# A minibinder strand and helix on a fimbrial protein

The starting design is a 63-residue minibinder that lays an extended strand between two strands of a fimbrial protein from Enterobacteriaceae, with a helix resting alongside. All structures and outcomes here are computed, not measured, and real binding may differ.

Target: MQSYETLRRIIYGMVMGYTFLSSPLNAANITSTQFTITGVLEAKTCAFNETSSSVTLPEVDTLSLNSSNSIQGSTFFPLSFNCNGGVTSISIKPYGSAVSNGDKTLFLNTNSAKNVGLRLLDKYGNILTPDGQTEVTFNYQGSSDKYTFTAGYAATGSGRVSGGTFQSMVIFTMTYS

Starting design: QKTTRYLFAGVAAYLDDDGKADPEERRRALRELERSVDEELRAMEAKARSARLRDRDDDDDDD

Here is the predicted structure of the unmutated complex.
Amino acid sequence: MQSYETLRRIIYGMVMGYTFLSSPLNAANITSTQFTITGVLEAKTCAFNETSSSVTLPEVDTLSLNSSNSIQGSTFFPLSFNCNGGVTSISIKPYGSAVSNGDKTLFLNTNSAKNVGLRLLDKYGNILTPDGQTEVTFNYQGSSDKYTFTAGYAATGSGRVSGGTFQSMVIFTMTYS
Amino acid sequence: QKTTRYLFAGVAAYLDDDGKADPEERRRALRELERSVDEELRAMEAKARSARLRDRDDDDDDD
Repeated sequence: MQSYETLRRIIYGMVMGYTFLSSPLNAANITSTQFTITGVLEAKTCAFNETSSSVTLPEVDTLSLNSSNSIQGSTFFPLSFNCNGGVTSISIKPYGSAVSNGDKTLFLNTNSAKNVGLRLLDKYGNILTPDGQTEVTFNYQGSSDKYTFTAGYAATGSGRVSGGTFQSMVIFTMTYS
Repeated sequence: QKTTRYLFAGVAAYLDDDGKADPEERRRALRELERSVDEELRAMEAKARSARLRDRDDDDDDD
């Protein structure tokens, strides 16, 4: 049973091979027009200057976090990059885990401080969220080599902020054109 | 051409309840946290590097 199907497949393949060999040779002379180079003269590339970055936020009093929902301990967080090849537009998008309770626009703190998350702002002060629904897009000007975010604390609103250690991890993705 | 690039960012800090923490304990805890963040960032970088290795054949050029 298996040998019959194997033999039939081999015979069909040989017939198809002969048919294809007899056809393409007559059209080959049009290839001189096909091999004119029309490709991209410049390779567009961008990269962050580092594959990771860290920042330490200043200490803030938990009383200020408990009395206001606004960002506290605002710290500039510049991401440096370089681009070649005529890049004109860059988009940077943050991703991370959201806080479990309260204001889900905050990035999760994985350490012992309670009811506080990371606030991330673009350079205009707009909130960037951990869910991949917000991004920054800007024109590349050749002389600009960084984009500065603002990072800080904010209360989640789900209970009293209490002190401790704070750690939050953010993934930035860049696309360009 | 839609090339995606990644940067892994770590944020470390210490929050003090009403200034009750011993300053030396606070500084020690923050330094240990900063080291832990750096270790995690390096692990993320290594994982990302492994994912890029399968694309190296696409960048070969002929001389």

The binder strand makes backbone hydrogen bonds along both edges, while its Leu7, Ala9, Val11, Ala13 and Leu15 face hydrophobic target residues. The helix covers a more polar surface. Each mutant is built on, and compared with, the best design so far, called the parent sequence.

## 1. E34A/E45W

The predicted affinity of E34A/E45W comes out behind that of the parent sequence. Both replacements remove hydrogen-bonding groups from the helix: Glu34 reaches target Thr56, and Glu45 reaches target Thr51 and Ser52. Losing these may matter, but the mutant has no reliable pose to confirm it.

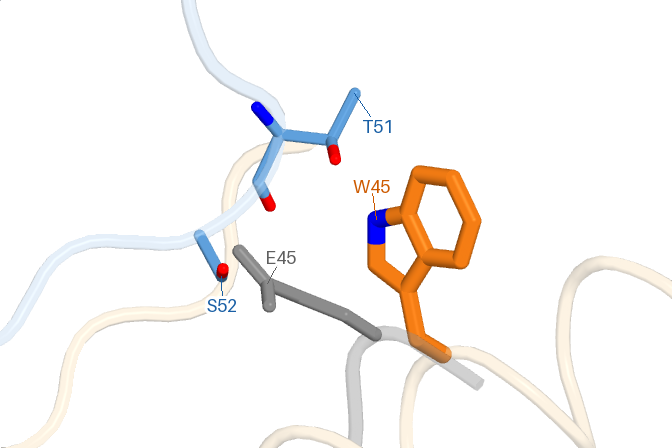
E45W beside target Thr51 and Ser52, with the old side chain gray, the new one orange and target residues blue. Each close-up shows one of several predicted models, with close polar atoms joined by dashes; the discussion ignores those that don't recur across predictions.

## 2. R5Y/E45R

For predicted binding, R5Y/E45R is neutral, and it is not kept. The pose nevertheless changes. Binder Arg5 pairs with target Met174, whereas Tyr5 pairs with target Thr51 and Ser53, suggesting that the strand slips by three residues. On the helix, Arg45 only grazes target Ser52.

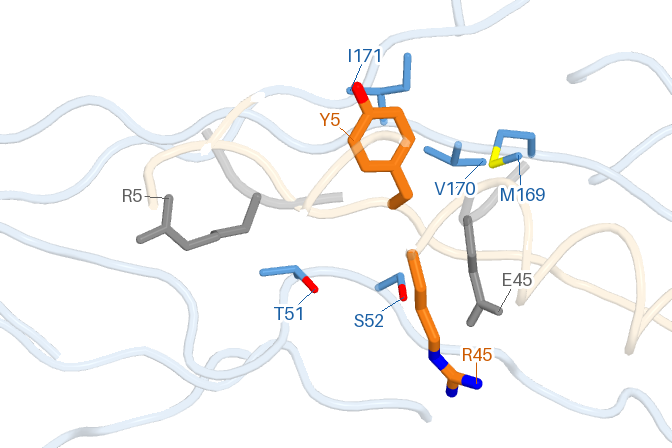
R5Y/E45R near target Thr51, Ser52 and Met169, with the old binder laid onto the new pose.

## 3. R26I/M44F

R26I/M44F is predicted to bind far worse than the parent sequence. Isoleucine cannot keep the salt bridge from binder Arg26 to target Glu59, and phenylalanine adds a rigid ring where binder Met44 brushes target Met169. Either could be responsible, and the resulting pose is uncertain.

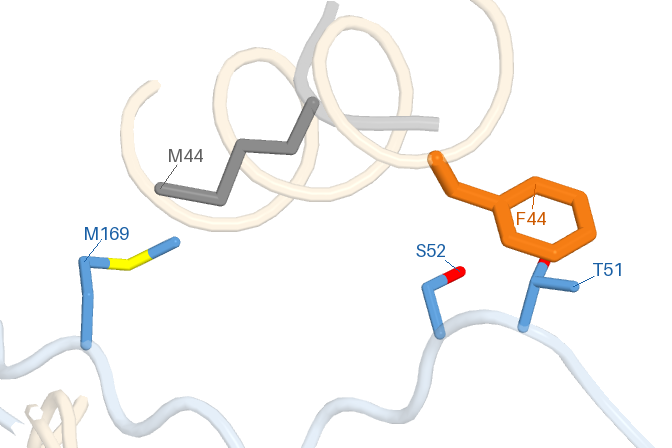
M44F laid onto the earlier pose, near target Thr51, Ser52 and Met169.

## 4. Y14L/E45F

In computed affinity, Y14L/E45F trails the parent sequence. The strand loses the ring that rests on target Gly164 and Thr165, and the helix loses its hydrogen-bonding partner for target Thr51 and Ser52. No dependable pose emerges, and the two effects cannot be separated.

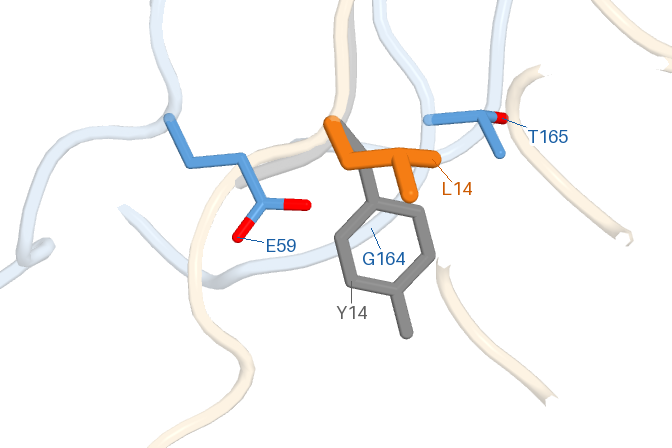
Y14L beside target Glu59, Gly164 and Thr165.

## 5. L7K/F8L

L7K/F8L is expected to be strongly detrimental to binding. Binder Leu7 sits among target Phe48, Leu79 and Phe172, where burying a lysine charge is probably costly. Binder Phe8 also gives up its ring against target Ile171. The mutant cannot be placed with confidence.

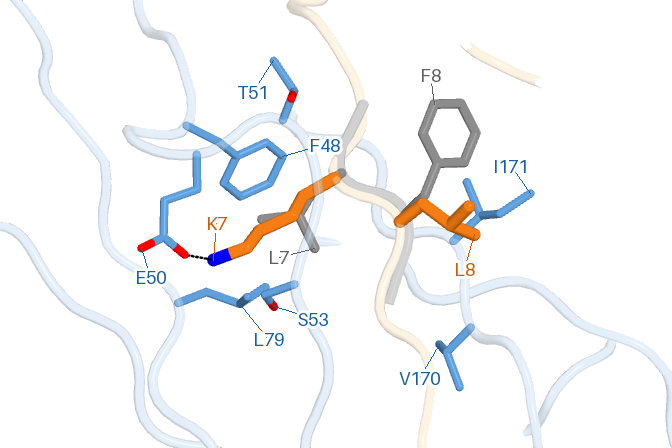
L7K/F8L among target Phe48, Leu79 and Ile171.

## 6. Y6E/G10D

Modelled binding is far worse for Y6E/G10D. Binder Tyr6 lies against target Thr173, and binder Gly10 pairs with target Ser53 and Val55. Two new carboxylates may be hard to accommodate along this closely held strand, although no firm pose shows how they sit.

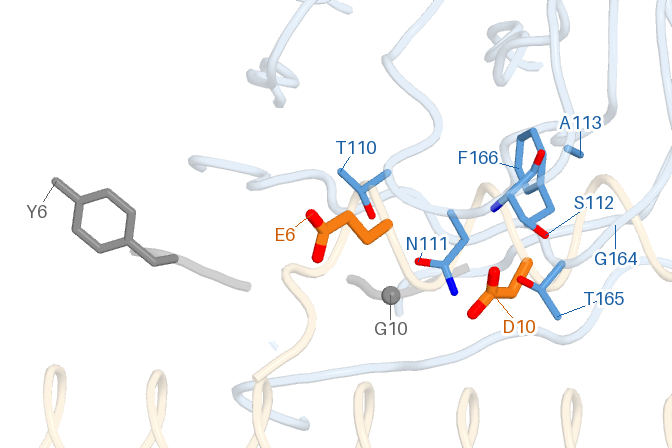
Y6E/G10D laid onto the earlier pose, with target Asn111, Thr165 and Phe166.

## 7. A9W/L15N

The predicted affinity of A9W/L15N comes out about even, so the parent sequence stays. In a different pose, binder Trp9 pairs with target Val55 and Leu57, leaving the site at target Phe77 and Phe172, perhaps because the indole is too large. Binder Asn15 loses leucine's hydrophobic contacts and merely skims target Asp61 and Thr62.

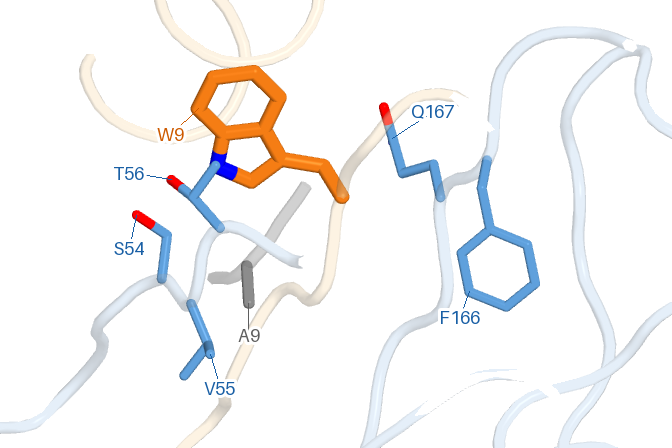
A9W near target Ser54, Val55 and Thr56, with the old binder laid onto the new pose.

## 8. Y6L/D17S

As far as predicted binding goes, Y6L/D17S is very detrimental. Leucine replaces the ring against target Thr173, and serine may be too short to reproduce the hydrogen bonds from binder Asp17 to target Thr62 and Gly163. The pose is too doubtful to settle the cause.

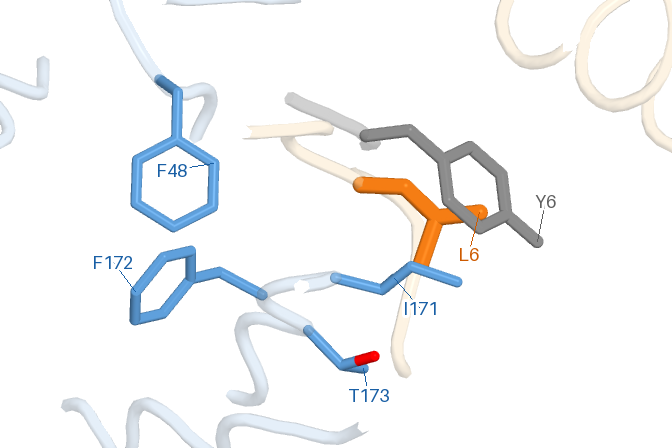
Y6L near target Ile171, Phe172 and Thr173.

## 9. A13V/E34S

A13V/E34S is computed to bind far worse. Binder Ala13 fits against target Leu57, Tyr153 and Phe166, where branched valine may be crowded, while binder Ser34 may fall short of target Thr56. No trustworthy pose is available to check either idea.

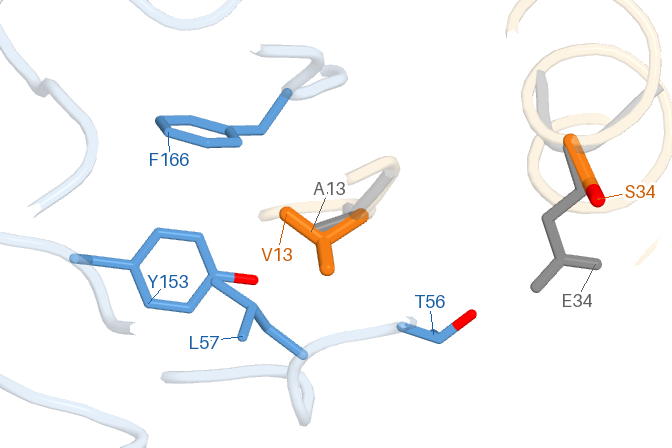
A13V/E34S with target Thr56, Leu57, Tyr153 and Phe166.

## 10. L15Y/R52H

In modelled affinity, L15Y/R52H is roughly level with the parent sequence, which is retained. Binder Leu15 nestles among target Val60, Leu65, Val116 and Tyr153, whereas Tyr15 meets target Asp61 in another pose. Binder position 52 makes no steady contact before or after. The contacts do not explain why the lost packing is tolerated.

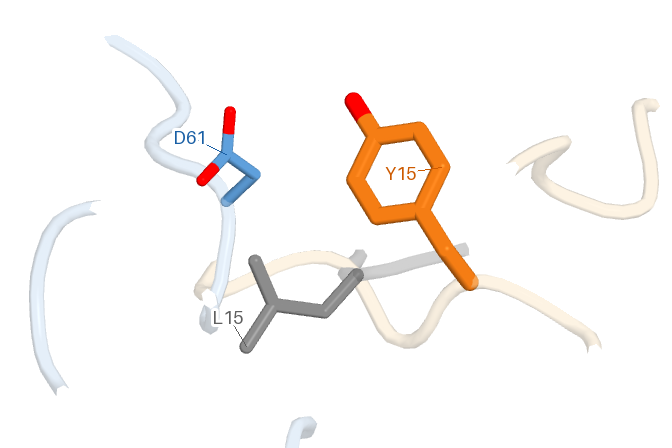
L15Y beside target Asp61, with the old binder laid onto the new pose.

## 11. D16P/V37F

D16P/V37F is predicted to harm binding greatly. Removing binder Asp16 should ease repulsion from target Glu59, but proline restricts the loop and lacks an amide hydrogen. On the helix, Phe37 may crowd target Gln167. The binder's placement is unresolved.

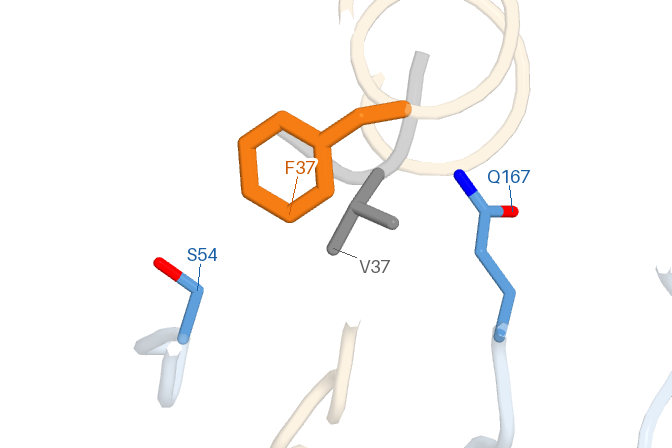
V37F near target Ser54 and Gln167.

## 12. L7F/A9L

L7F/A9L is predicted to bind far better, and it becomes the parent sequence. Binder Phe7 keeps leucine's neighbors and adds target Glu50, Thr51, Ser53 and Phe77. Binder Leu9 retains target Phe77, Val170 and Phe172 and also reaches target Val55.

Both positions keep their backbone hydrogen bonds, so the larger side chains appear to fill spare hydrophobic space without displacing the strand. The gain belongs to the pair, since neither replacement is tested alone.

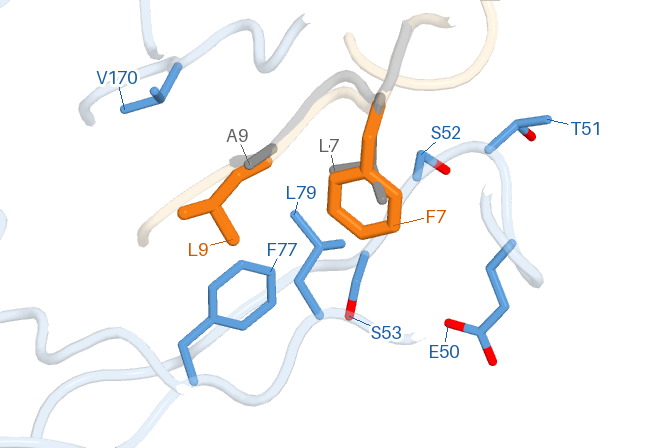
L7F/A9L among target Ser52, Phe77, Leu79 and Val170.

## 13. A29I/L33Y

The computed affinity of A29I/L33Y falls far behind that of the new parent sequence. Binder Ile29, like alanine, hardly reaches target Thr165. Binder Tyr33 trades target Gln167 for Asn111 and Thr165, and binder Leu41 loses target Met169. The helix may sit less well, though the contacts scarcely explain so large a drop.

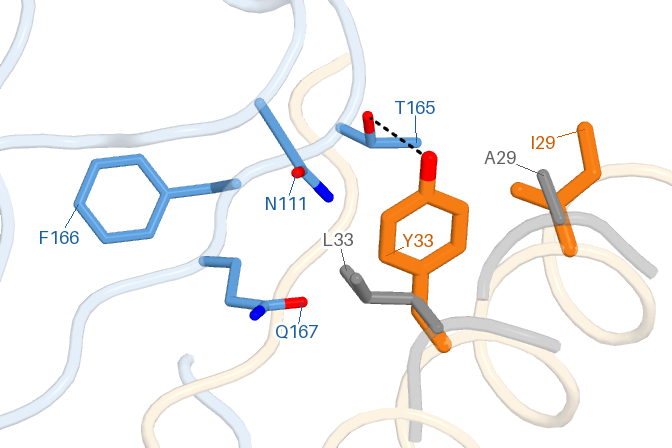
A29I/L33Y near target Asn111, Thr165 and Gln167.

## 14. G10Q/V37Y

For modelled binding, G10Q/V37Y is strongly detrimental. Yet binder Gln10 adds hydrogen bonds to target Ser54 and Gln167, and binder Tyr37 adds them to target Ser52 and Ser53. Both press on target Met169, which loses contact with binder Glu40 and Leu41. The added bulk may disturb helix packing more than the new bonds repay.

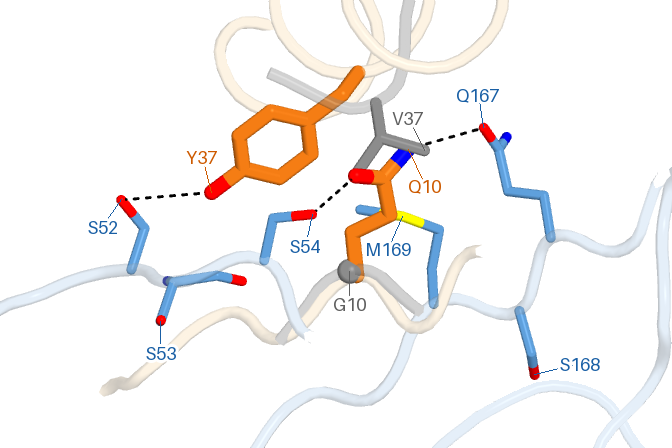
G10Q/V37Y with target Ser52, Ser54, Gln167 and Met169.

## 15. F8L/L41Q

F8L/L41Q is expected to bind far worse. Binder Leu8 preserves the strand pairing and the contact with target Ile171, while binder Gln41 exchanges packing against target Ser54 for a hydrogen bond to the backbone of target Ser53. These modest changes leave the result unexplained.

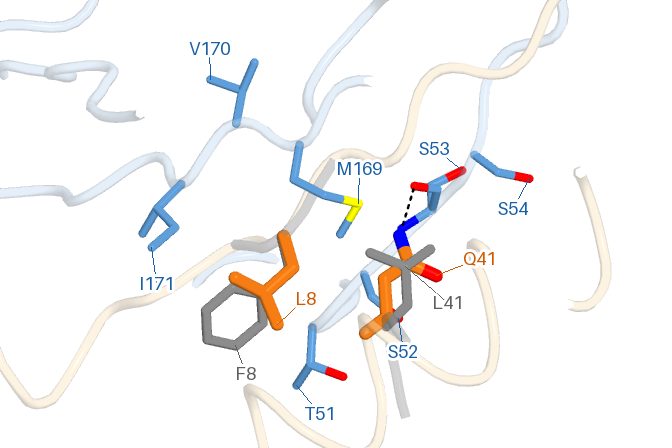
F8L/L41Q near target Ser53, Ser54, Met169 and Ile171.

## 16. A13R/E34L

The predicted affinity of A13R/E34L comes out far behind. Binder Arg13 reaches target Glu59, but the pose shifts and binder Ala12 loses its backbone bond to target Leu57. Binder Leu34 cannot hydrogen-bond to target Thr56. Position 13 may lack room, as with valine, although both mutants also remove Glu34.

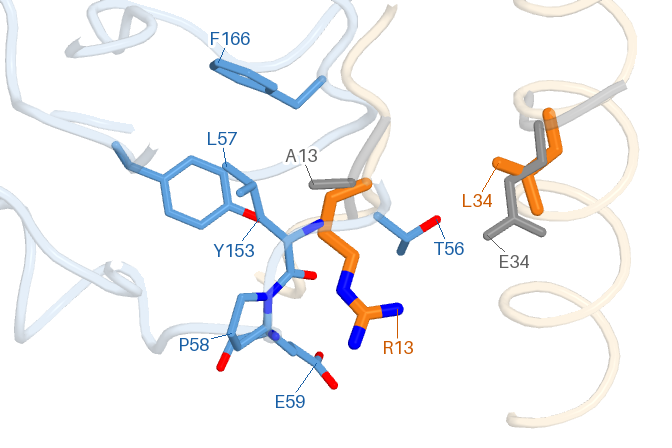
A13R/E34L with target Thr56, Leu57, Glu59 and Tyr153.

## 17. A13G/E40Q

A13G/E40Q is beneficial to predicted binding and is carried forward as the parent sequence. Binder Gly13 gives up alanine's packing but still pairs with target Phe166. Next to it, the backbone of binder Tyr14 gains hydrogen bonds to target Val60 and Tyr153, perhaps because glycine lets the strand settle closer. Binder Gln40 hydrogen-bonds to target Gln167, so either replacement could contribute.

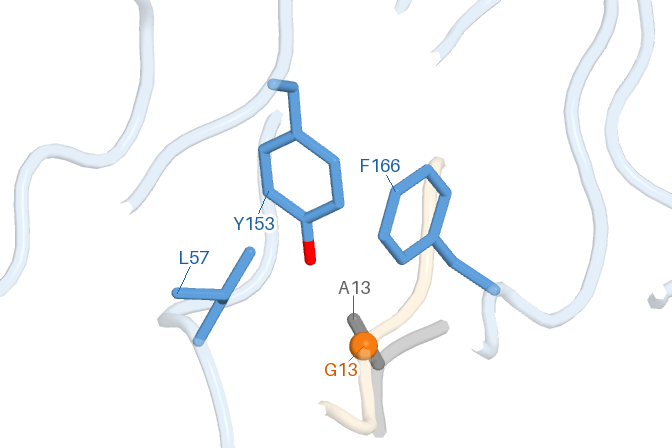
A13G beside target Leu57, Tyr153 and Phe166.

## 18. R5P/Y6K

R5P/Y6K is about equivalent in computed binding and is not adopted. Binder Pro5 loses arginine's hydrogen bonds to target Cys46 and Met174, and binder Lys6 contacts target Ile171 instead of Thr173. New backbone pairing between binder Lys2 and target Tyr176 may compensate.

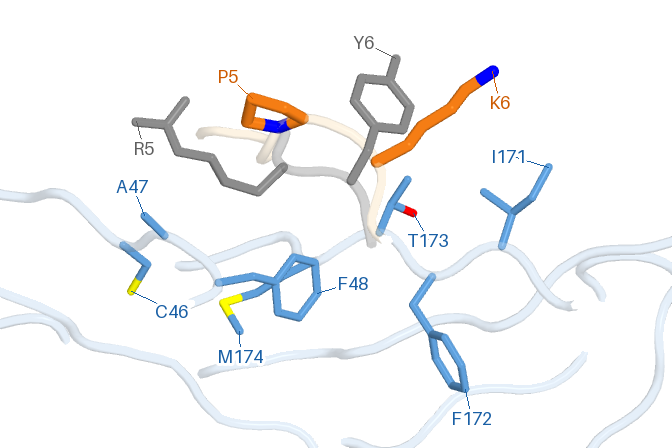
R5P/Y6K near target Cys46, Ile171, Thr173 and Met174.

## What the target asks of a binder

The best design carries L7F/A9L/A13G/E40Q. Its interface is modelled with confidence, and it is predicted to bind far better than the start.

Final design: QKTTRYFFLGVAGYLDDDGKADPEERRRALRELERSVDEQLRAMEAKARSARLRDRDDDDDDD

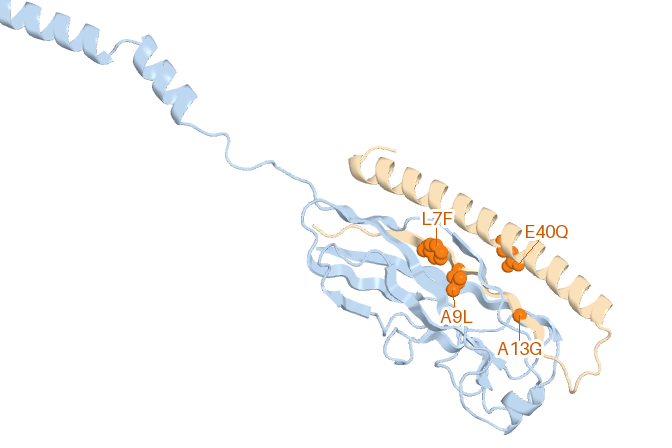
The final complex, with the target pale blue, the binder pale orange and side chains that differ from the start as orange spheres.

The predictions favor a strand paired along both edges, with hydrophobic side chains sized to each site. Binder Phe7 and Leu9 together suit the region around target Phe77 and Phe172, while binder Val11 and Leu15 continue the nonpolar row. Glycine is favored at binder position 13, at least alongside Gln40, and both mutants that enlarge Gly10 fare badly.

Around this core, the favored binder keeps aromatic Phe8 and Tyr14, aliphatic Leu33, Val37 and Leu41, and the polar contacts of Asp17, Arg26, Glu34 and Glu45. The predictions discourage charge at binder position 7, extra bulk at 10 or 13, and aromatic rings at 33 or 37, though each warning rests on paired replacements. They also suggest that extra hydrogen bonds are worth little when they cost strand pairing or helix packing.